User: What is the target?

Advisor: It is FdhD, a bacterial sulfur carrier protein, and the binder is a nanobody. Structures and outcomes alike are computed: each effect is judged from the predicted interface, with no lab measurement.

User: The target sequence is MSAGKNTTFYQALHCNKKGVCQIDSIELIGEEPLMIRVEDKPYSVVMRTPGEEVFHAAGICLGEGIVDSPDDFKTIGHDINLDPNIVDIWLTPERKKKIPDLLKRKSYISQTSCGICGKQLIKDLHQVLIPAEDGFKVDIEGIFNCVKMLSKKQNYYPRTRGSHAALLFDDQLEILTFAEDVGRHNALDKAIGKAFMDRTLSKASLLVLSSRISYELVQKAARAHLPMIISKSRPTALAVQMGQSLNMTLACAFEGSKLLVLCGEDRIIKK

The starting nanobody is QVQLQESGGGLVQPGGSLRLSCAASGTSSFKYFSGWYRQAPGKERELVASIGTAGRTDYAESVEGRFTISRDNVKNTLYLQMNSLKPEDTAMYYCRDFVTNSWGQGTQVTVSS

Where does it sit?

Advisor: It covers the target's strand from Lys74 to His78, the following loop with Ile80 and Leu82, and helical patches at Val54, Phe55, Met197 and Asp198. Numbering is sequential along each chain, not by an antibody scheme. Every mutation is in the binder and is made on the parent, the best design so far.

User: CDR3's Phe98 lies against target Thr75, Ile76 and Gly77. Would Phe98→Gly make the binder better?

Advisor: Probably not; it looks worse. Gly98 makes a backbone hydrogen bond with target His78, but that apparently cannot replace a flat ring covering the strand. Phe98 stays.

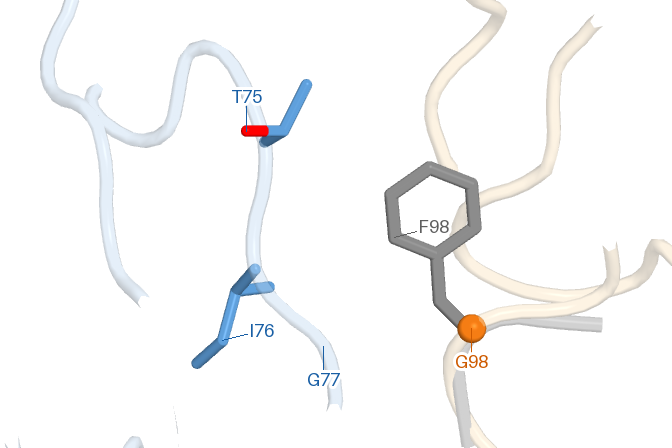
Phe98→Gly beside target Thr75, Ile76 and Gly77, with the old side chain gray, the new one orange and target residues blue. Here and below, any dashes link polar atoms that lie close in one sampled model; only those that persist from model to model count as bonds in the text.

User: CDR2's Thr53 grazes target Pro70, Met197 and Arg199, while Phe98 covers the strand. Is Thr53→Val/Phe98→Ile tolerated without loss of affinity?

Advisor: No, affinity is predicted to fall, and no reliable pose emerges. Branched isoleucine may cover the strand less well than a ring, but valine also removes a hydroxyl, so the blame cannot be assigned. The parent stands.

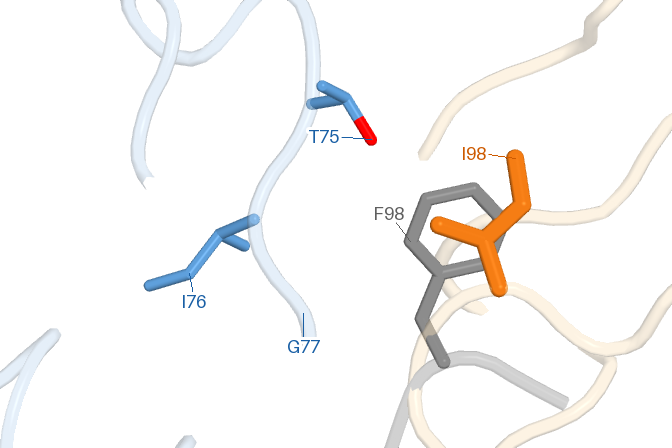
Phe98→Ile with target Thr75, Ile76 and Gly77.

User: Thr53 makes only those light contacts, and CDR3's Thr100 has no steady partner. Assume Thr53→Leu/Thr100→Asp were introduced. Is binding predicted to drop?

Advisor: No, it's predicted to stay about level. Leu53 packs against target Pro70, Met197 and Arg199, Asp100 finds no partner, and binder Arg96 gains a hydrogen bond to the backbone of target Asp79. The added contacts bring no clear benefit, so neither mutation is kept.

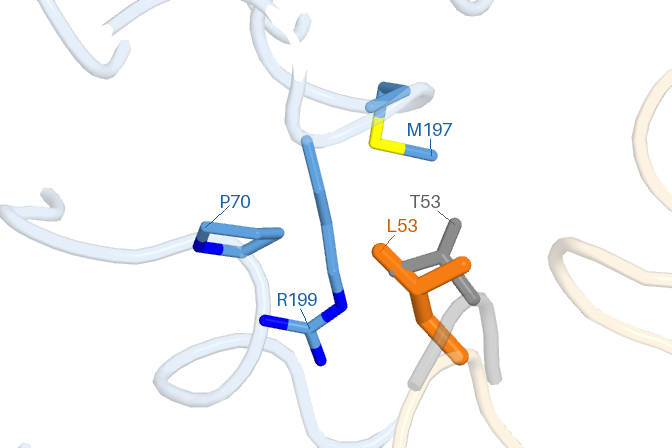
Thr53→Leu with target Pro70, Met197 and Arg199.

User: CDR2's Asp58 forms a salt bridge with target Lys74, and CDR3's Arg96 hydrogen-bonds to the backbone of target His78. Would Asp58→Asn/Arg96→Tyr improve the binder?

Advisor: Probably not; it looks far worse, with no dependable pose. Asparagine lacks the charge for a salt bridge, and tyrosine lacks arginine's flexible reach and multiple donors. Either loss could matter, and the parent is retained.

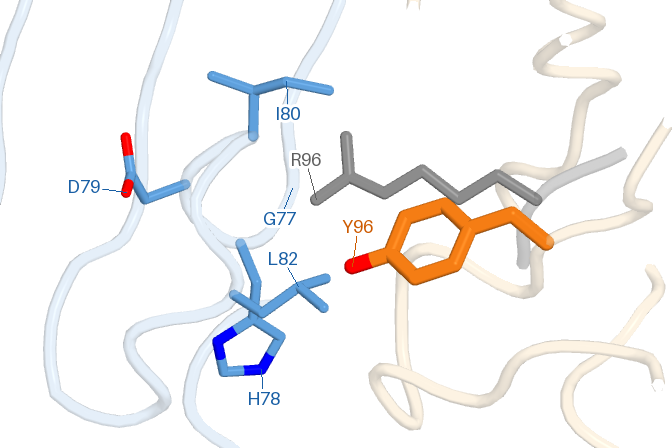
Arg96→Tyr near target His78, Asp79 and Ile80.

User: CDR2's Ala54 rests against target Arg199. Is Ala54→Tyr tolerated?

Advisor: No, a large loss of affinity is predicted, and the model cannot place the binder confidently. A likely reason is that a spot suited to a methyl group has no room for a ring. The mutant is discarded.

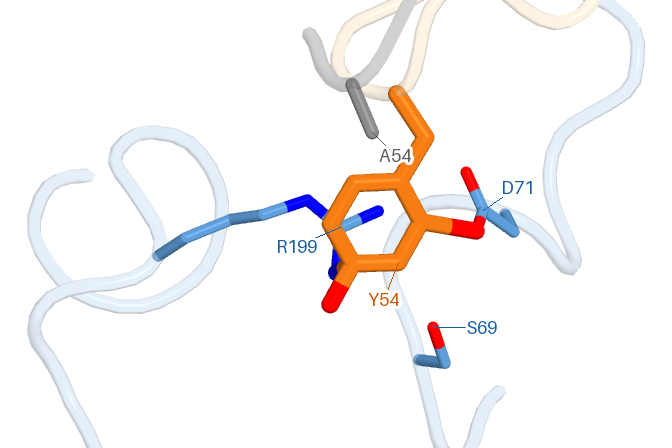
Ala54→Tyr with target Ser69, Asp71 and Arg199.

User: CDR3's Asn101 touches target His78. Assume Asn101→Tyr were introduced. Is binding predicted to drop?

Advisor: No, it's predicted to rise. Tyr101 hydrogen-bonds to target Glu53 and His78 and packs against His78 and Pro84. Elsewhere, binder Phe33 reaches target Lys74, binder Arg45 reaches target Ile80, and binder Arg96 bonds to the backbone of target Asp79. The gain may reflect this wider settling as much as the ring itself. This mutant becomes the parent.

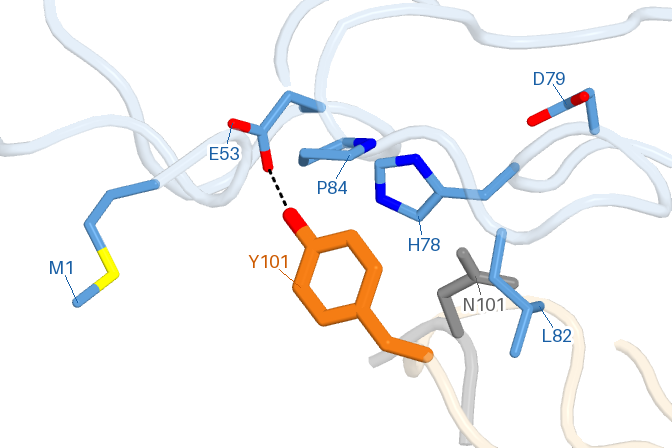
Asn101→Tyr with target Glu53, His78, Leu82 and Pro84.

User: In this parent, Asp58 touches target Lys74 without a salt bridge. Would Asp58→Asn alone be an improvement?

Advisor: Probably not; it looks worse. Asn58 still touches the lysine, but the new Phe33 and Arg45 contacts disappear, as does a hydrogen bond from binder Trp103 to the backbone of target Ile80. The two side chains are similar in size, so attraction to the lysine's positive charge probably helps even without a close ion pair. Asp58 stays.

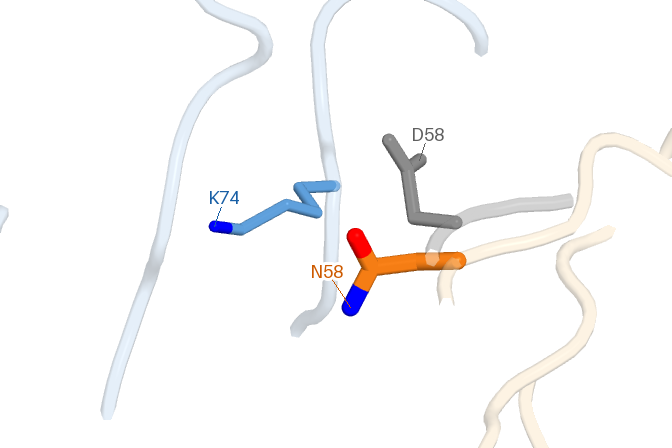
Asp58→Asn beside target Lys74.

User: Binder Ala54 now only brushes target Asp71 and Arg199, and CDR3's Val99 meets target Val54. Is Ala54→Gly/Val99→Thr tolerated without loss of affinity?

Advisor: Yes, and predicted affinity even improves. Gly54 brushes the same residues and Thr99 still meets the target's valine, so the contacts don't explain the gain. Glycine may ease a tight turn, or threonine may suit a partly exposed spot while keeping valine's shape. Both are carried forward, with neither singled out.

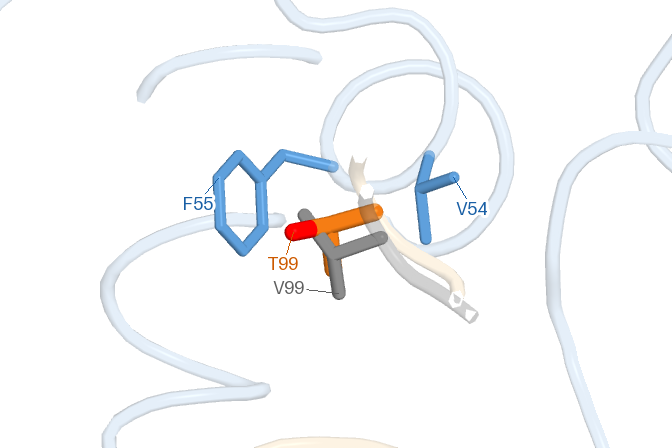
Val99→Thr with target Val54 and Phe55.

User: CDR1's Tyr32 packs against target Phe55, Met197 and Asp198, hydrogen-bonding to the last. Tyr101 now touches target Ala3, His78, Leu82 and Pro84. Assume Tyr32→Leu/Tyr101→Gln were introduced. Is binding predicted to drop?

Advisor: Yes, it's predicted to drop sharply, leaving no trustworthy pose. Leucine has neither the ring nor the hydroxyl that Tyr32 uses, a plausible cause, though glutamine may contribute. The parent is unchanged.

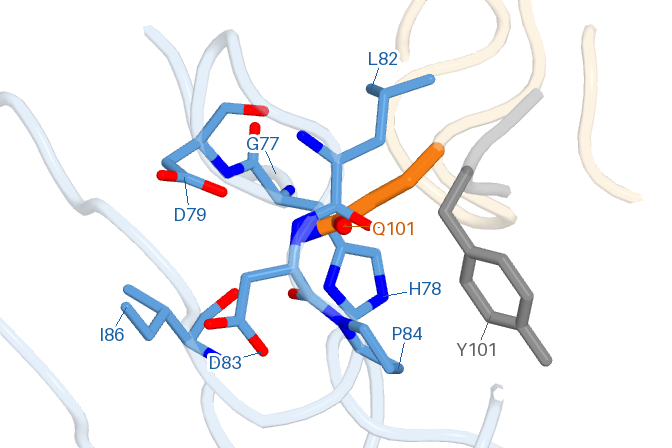
Tyr101→Gln, laid onto the parent's pose, near target His78, Leu82 and Pro84.

User: CDR2's Ser50 lightly touches target Lys74 and Thr75, and Tyr101 has the same partners as before. Would Ser50→Tyr/Tyr101→Trp make the binder better?

Advisor: Probably not; it looks much worse. Tyr50 packs against both residues and bonds to the Lys74 backbone, while Trp101 keeps target His78, Leu82 and Pro84. However, binder Arg56 loses target Thr92 and its salt bridge with Glu94, and binder Asp58 loses Lys74. The added bulk may push CDR2 away, so new contacts cost existing ones. Neither mutation is kept.

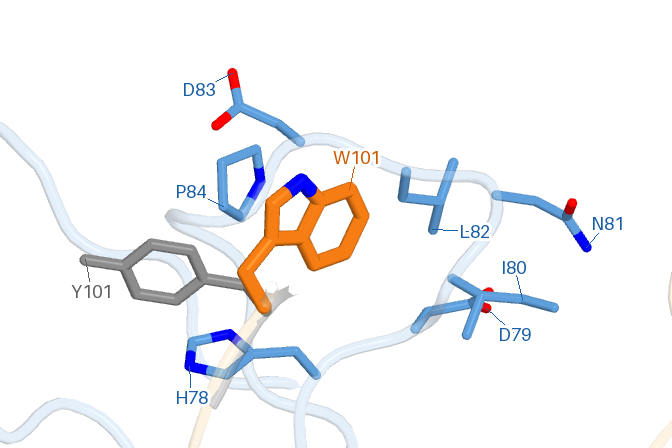
Tyr101→Trp with target His78, Leu82 and Pro84.

User: Binder Gly54 skims target Asp71 and Arg199, while CDR2's Arg56 touches target Thr92 and pairs with Glu94. Is Gly54→Asp/Arg56→Lys tolerated?

Advisor: No, the prediction is a loss of affinity. Asp54 sits against the like-charged target Asp71, and Lys56 holds no steady contact. Binder Asp58 regains its salt bridge with target Lys74, but repulsion, the shorter basic side chain or both seem to outweigh it. The parent stands.

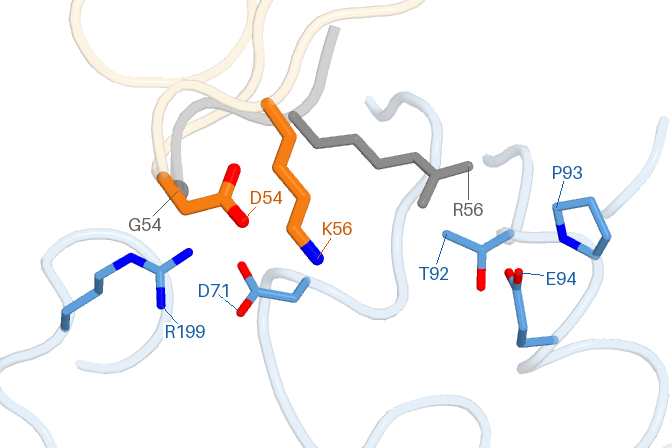
Gly54→Asp/Arg56→Lys with target Asp71, Thr92, Glu94 and Arg199.

User: Thr53 now packs against target Pro70 and bonds to the backbone of Met197, and Tyr101 lies by target His78, Leu82 and Pro84. Assume Thr53→Lys/Tyr101→His were introduced. Is binding predicted to drop?

Advisor: Yes, a steep drop is predicted, with no convincing pose. A long, positive lysine may fit poorly between target Pro70 and Arg199, but its effect cannot be separated from the histidine's. Both are dropped.

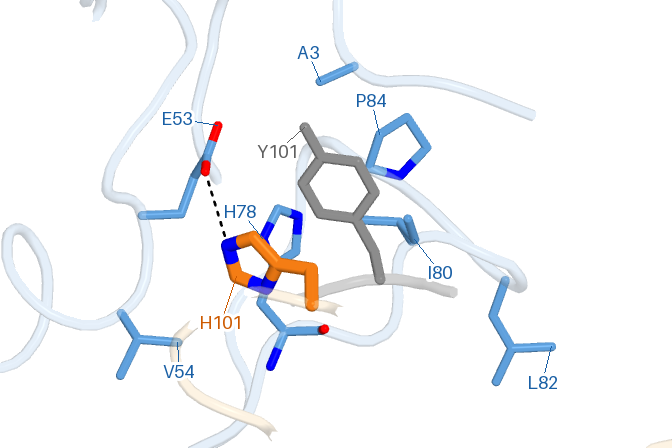
Tyr101→His with target Glu53, His78, Leu82 and Pro84.

User: CDR2's Gly52 has no lasting contact with the target. Would Gly52→Asn help?

Advisor: Probably not; it looks worse. Asn52 only grazes target Asp71 and Phe73, which explains little. The loop may need glycine's backbone freedom or the space it leaves. Gly52 stays.

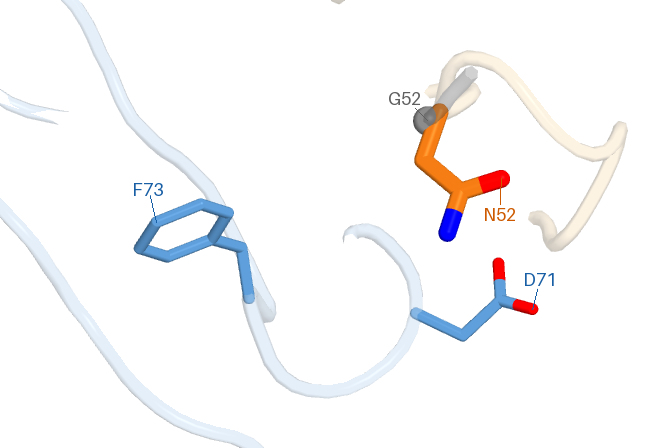
Gly52→Asn near target Asp71 and Phe73.

User: Tyr101 still touches target Ala3, His78, Leu82 and Pro84. Is Tyr101→Ser tolerated without loss of affinity?

Advisor: Yes, with predicted affinity about unchanged. Ser101 retains only target Leu82, so the ring appears dispensable in this parent. That also casts more suspicion on the mutations at binder positions 32, 50 and 53 that accompanied earlier changes here, without proving them responsible. With no gain, the parent is retained.

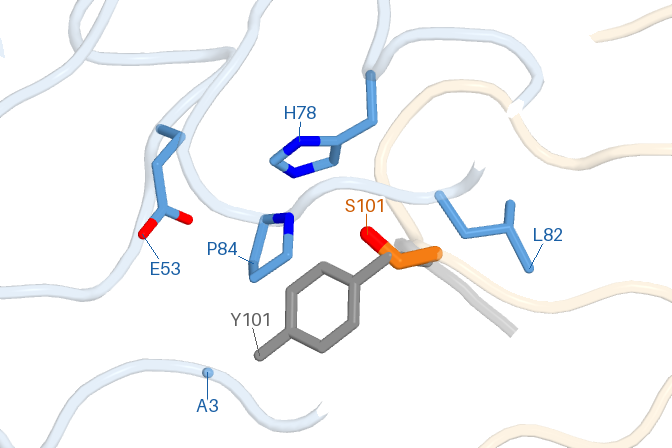
Tyr101→Ser with target His78, Leu82 and Pro84.

User: Thr100 now brushes target His78, next to Tyr101 and its contacts. Assume Thr100→Gln/Tyr101→Asn were introduced. Is binding predicted to drop?

Advisor: No, it's predicted to rise. Gln100 likewise only brushes His78. Asn101 packs against target His78 and Leu82 and hydrogen-bonds to the Leu82 backbone, while binder Thr99 gains a backbone hydrogen bond to His78. CDR3 may fit more snugly along the target, though neither mutation is isolated. Both are kept. Asparagine is the starting residue, so the best choice here seems to depend on its neighbors.

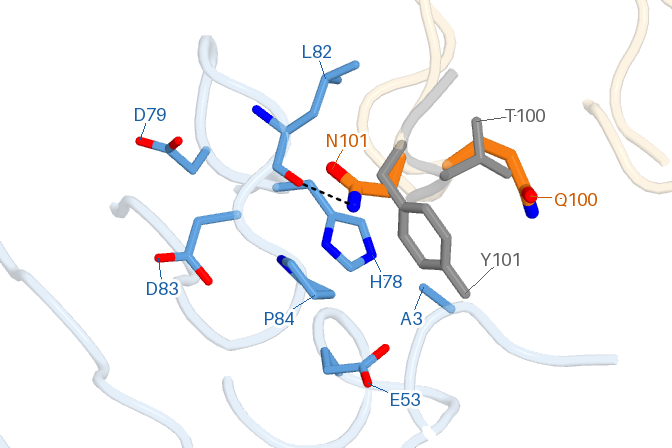
Thr100→Gln/Tyr101→Asn with target His78, Leu82 and Pro84.

User: Which design is best overall?

Advisor: That last mutant, which carries Ala54→Gly/Val99→Thr/Thr100→Gln relative to the start. It is predicted to bind far better than the starting nanobody, with a confidently modelled interface.

Its sequence is QVQLQESGGGLVQPGGSLRLSCAASGTSSFKYFSGWYRQAPGKERELVASIGTGGRTDYAESVEGRFTISRDNVKNTLYLQMNSLKPEDTAMYYCRDFTQNSWGQGTQVTVSS

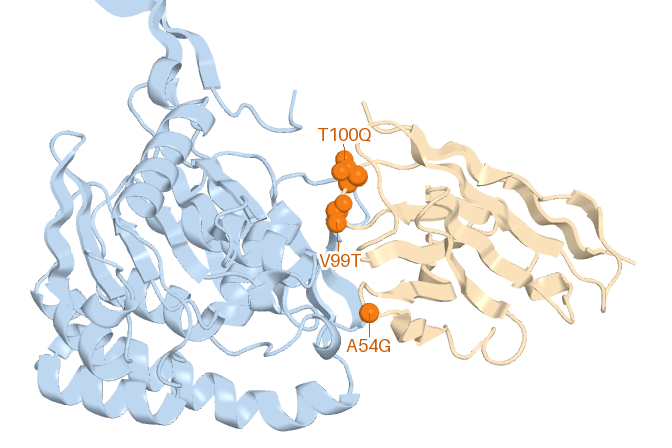
The final complex, with the target pale blue, the binder pale orange and side chains that differ from the start as orange spheres.

User: What does this target want from a binder?

Advisor: The predictions favor aromatic cover of its strand and hydrogen bonds to its exposed backbone. Binder Phe33 and Phe98 cover target Thr75 and Ile76, while binder Arg96, Phe98, Asn101 and Trp103 bond to the backbone between target His78 and Leu82. Binder Tyr37 and Trp103 shield target Ile80. On the helices, binder Thr99 meets target Val54 and Phe55, and binder Tyr32 and Lys31 engage target Asp198. Several of these positions are never varied alone, so their roles rest mainly on modelled contacts.

In CDR2, the predictions favor an acidic residue at 58 facing target Lys74, glycine at 52 and a very small residue at 54. Binder position 101 accepts tyrosine or small polar side chains, depending on context. They disfavor removing the ring at 98 or adding bulk at 54. Less certainly, since these come from paired mutations, they disfavor replacing Tyr32, Arg56 or Arg96, a large residue at 50, lysine at 53, and negative charge beside target Asp71.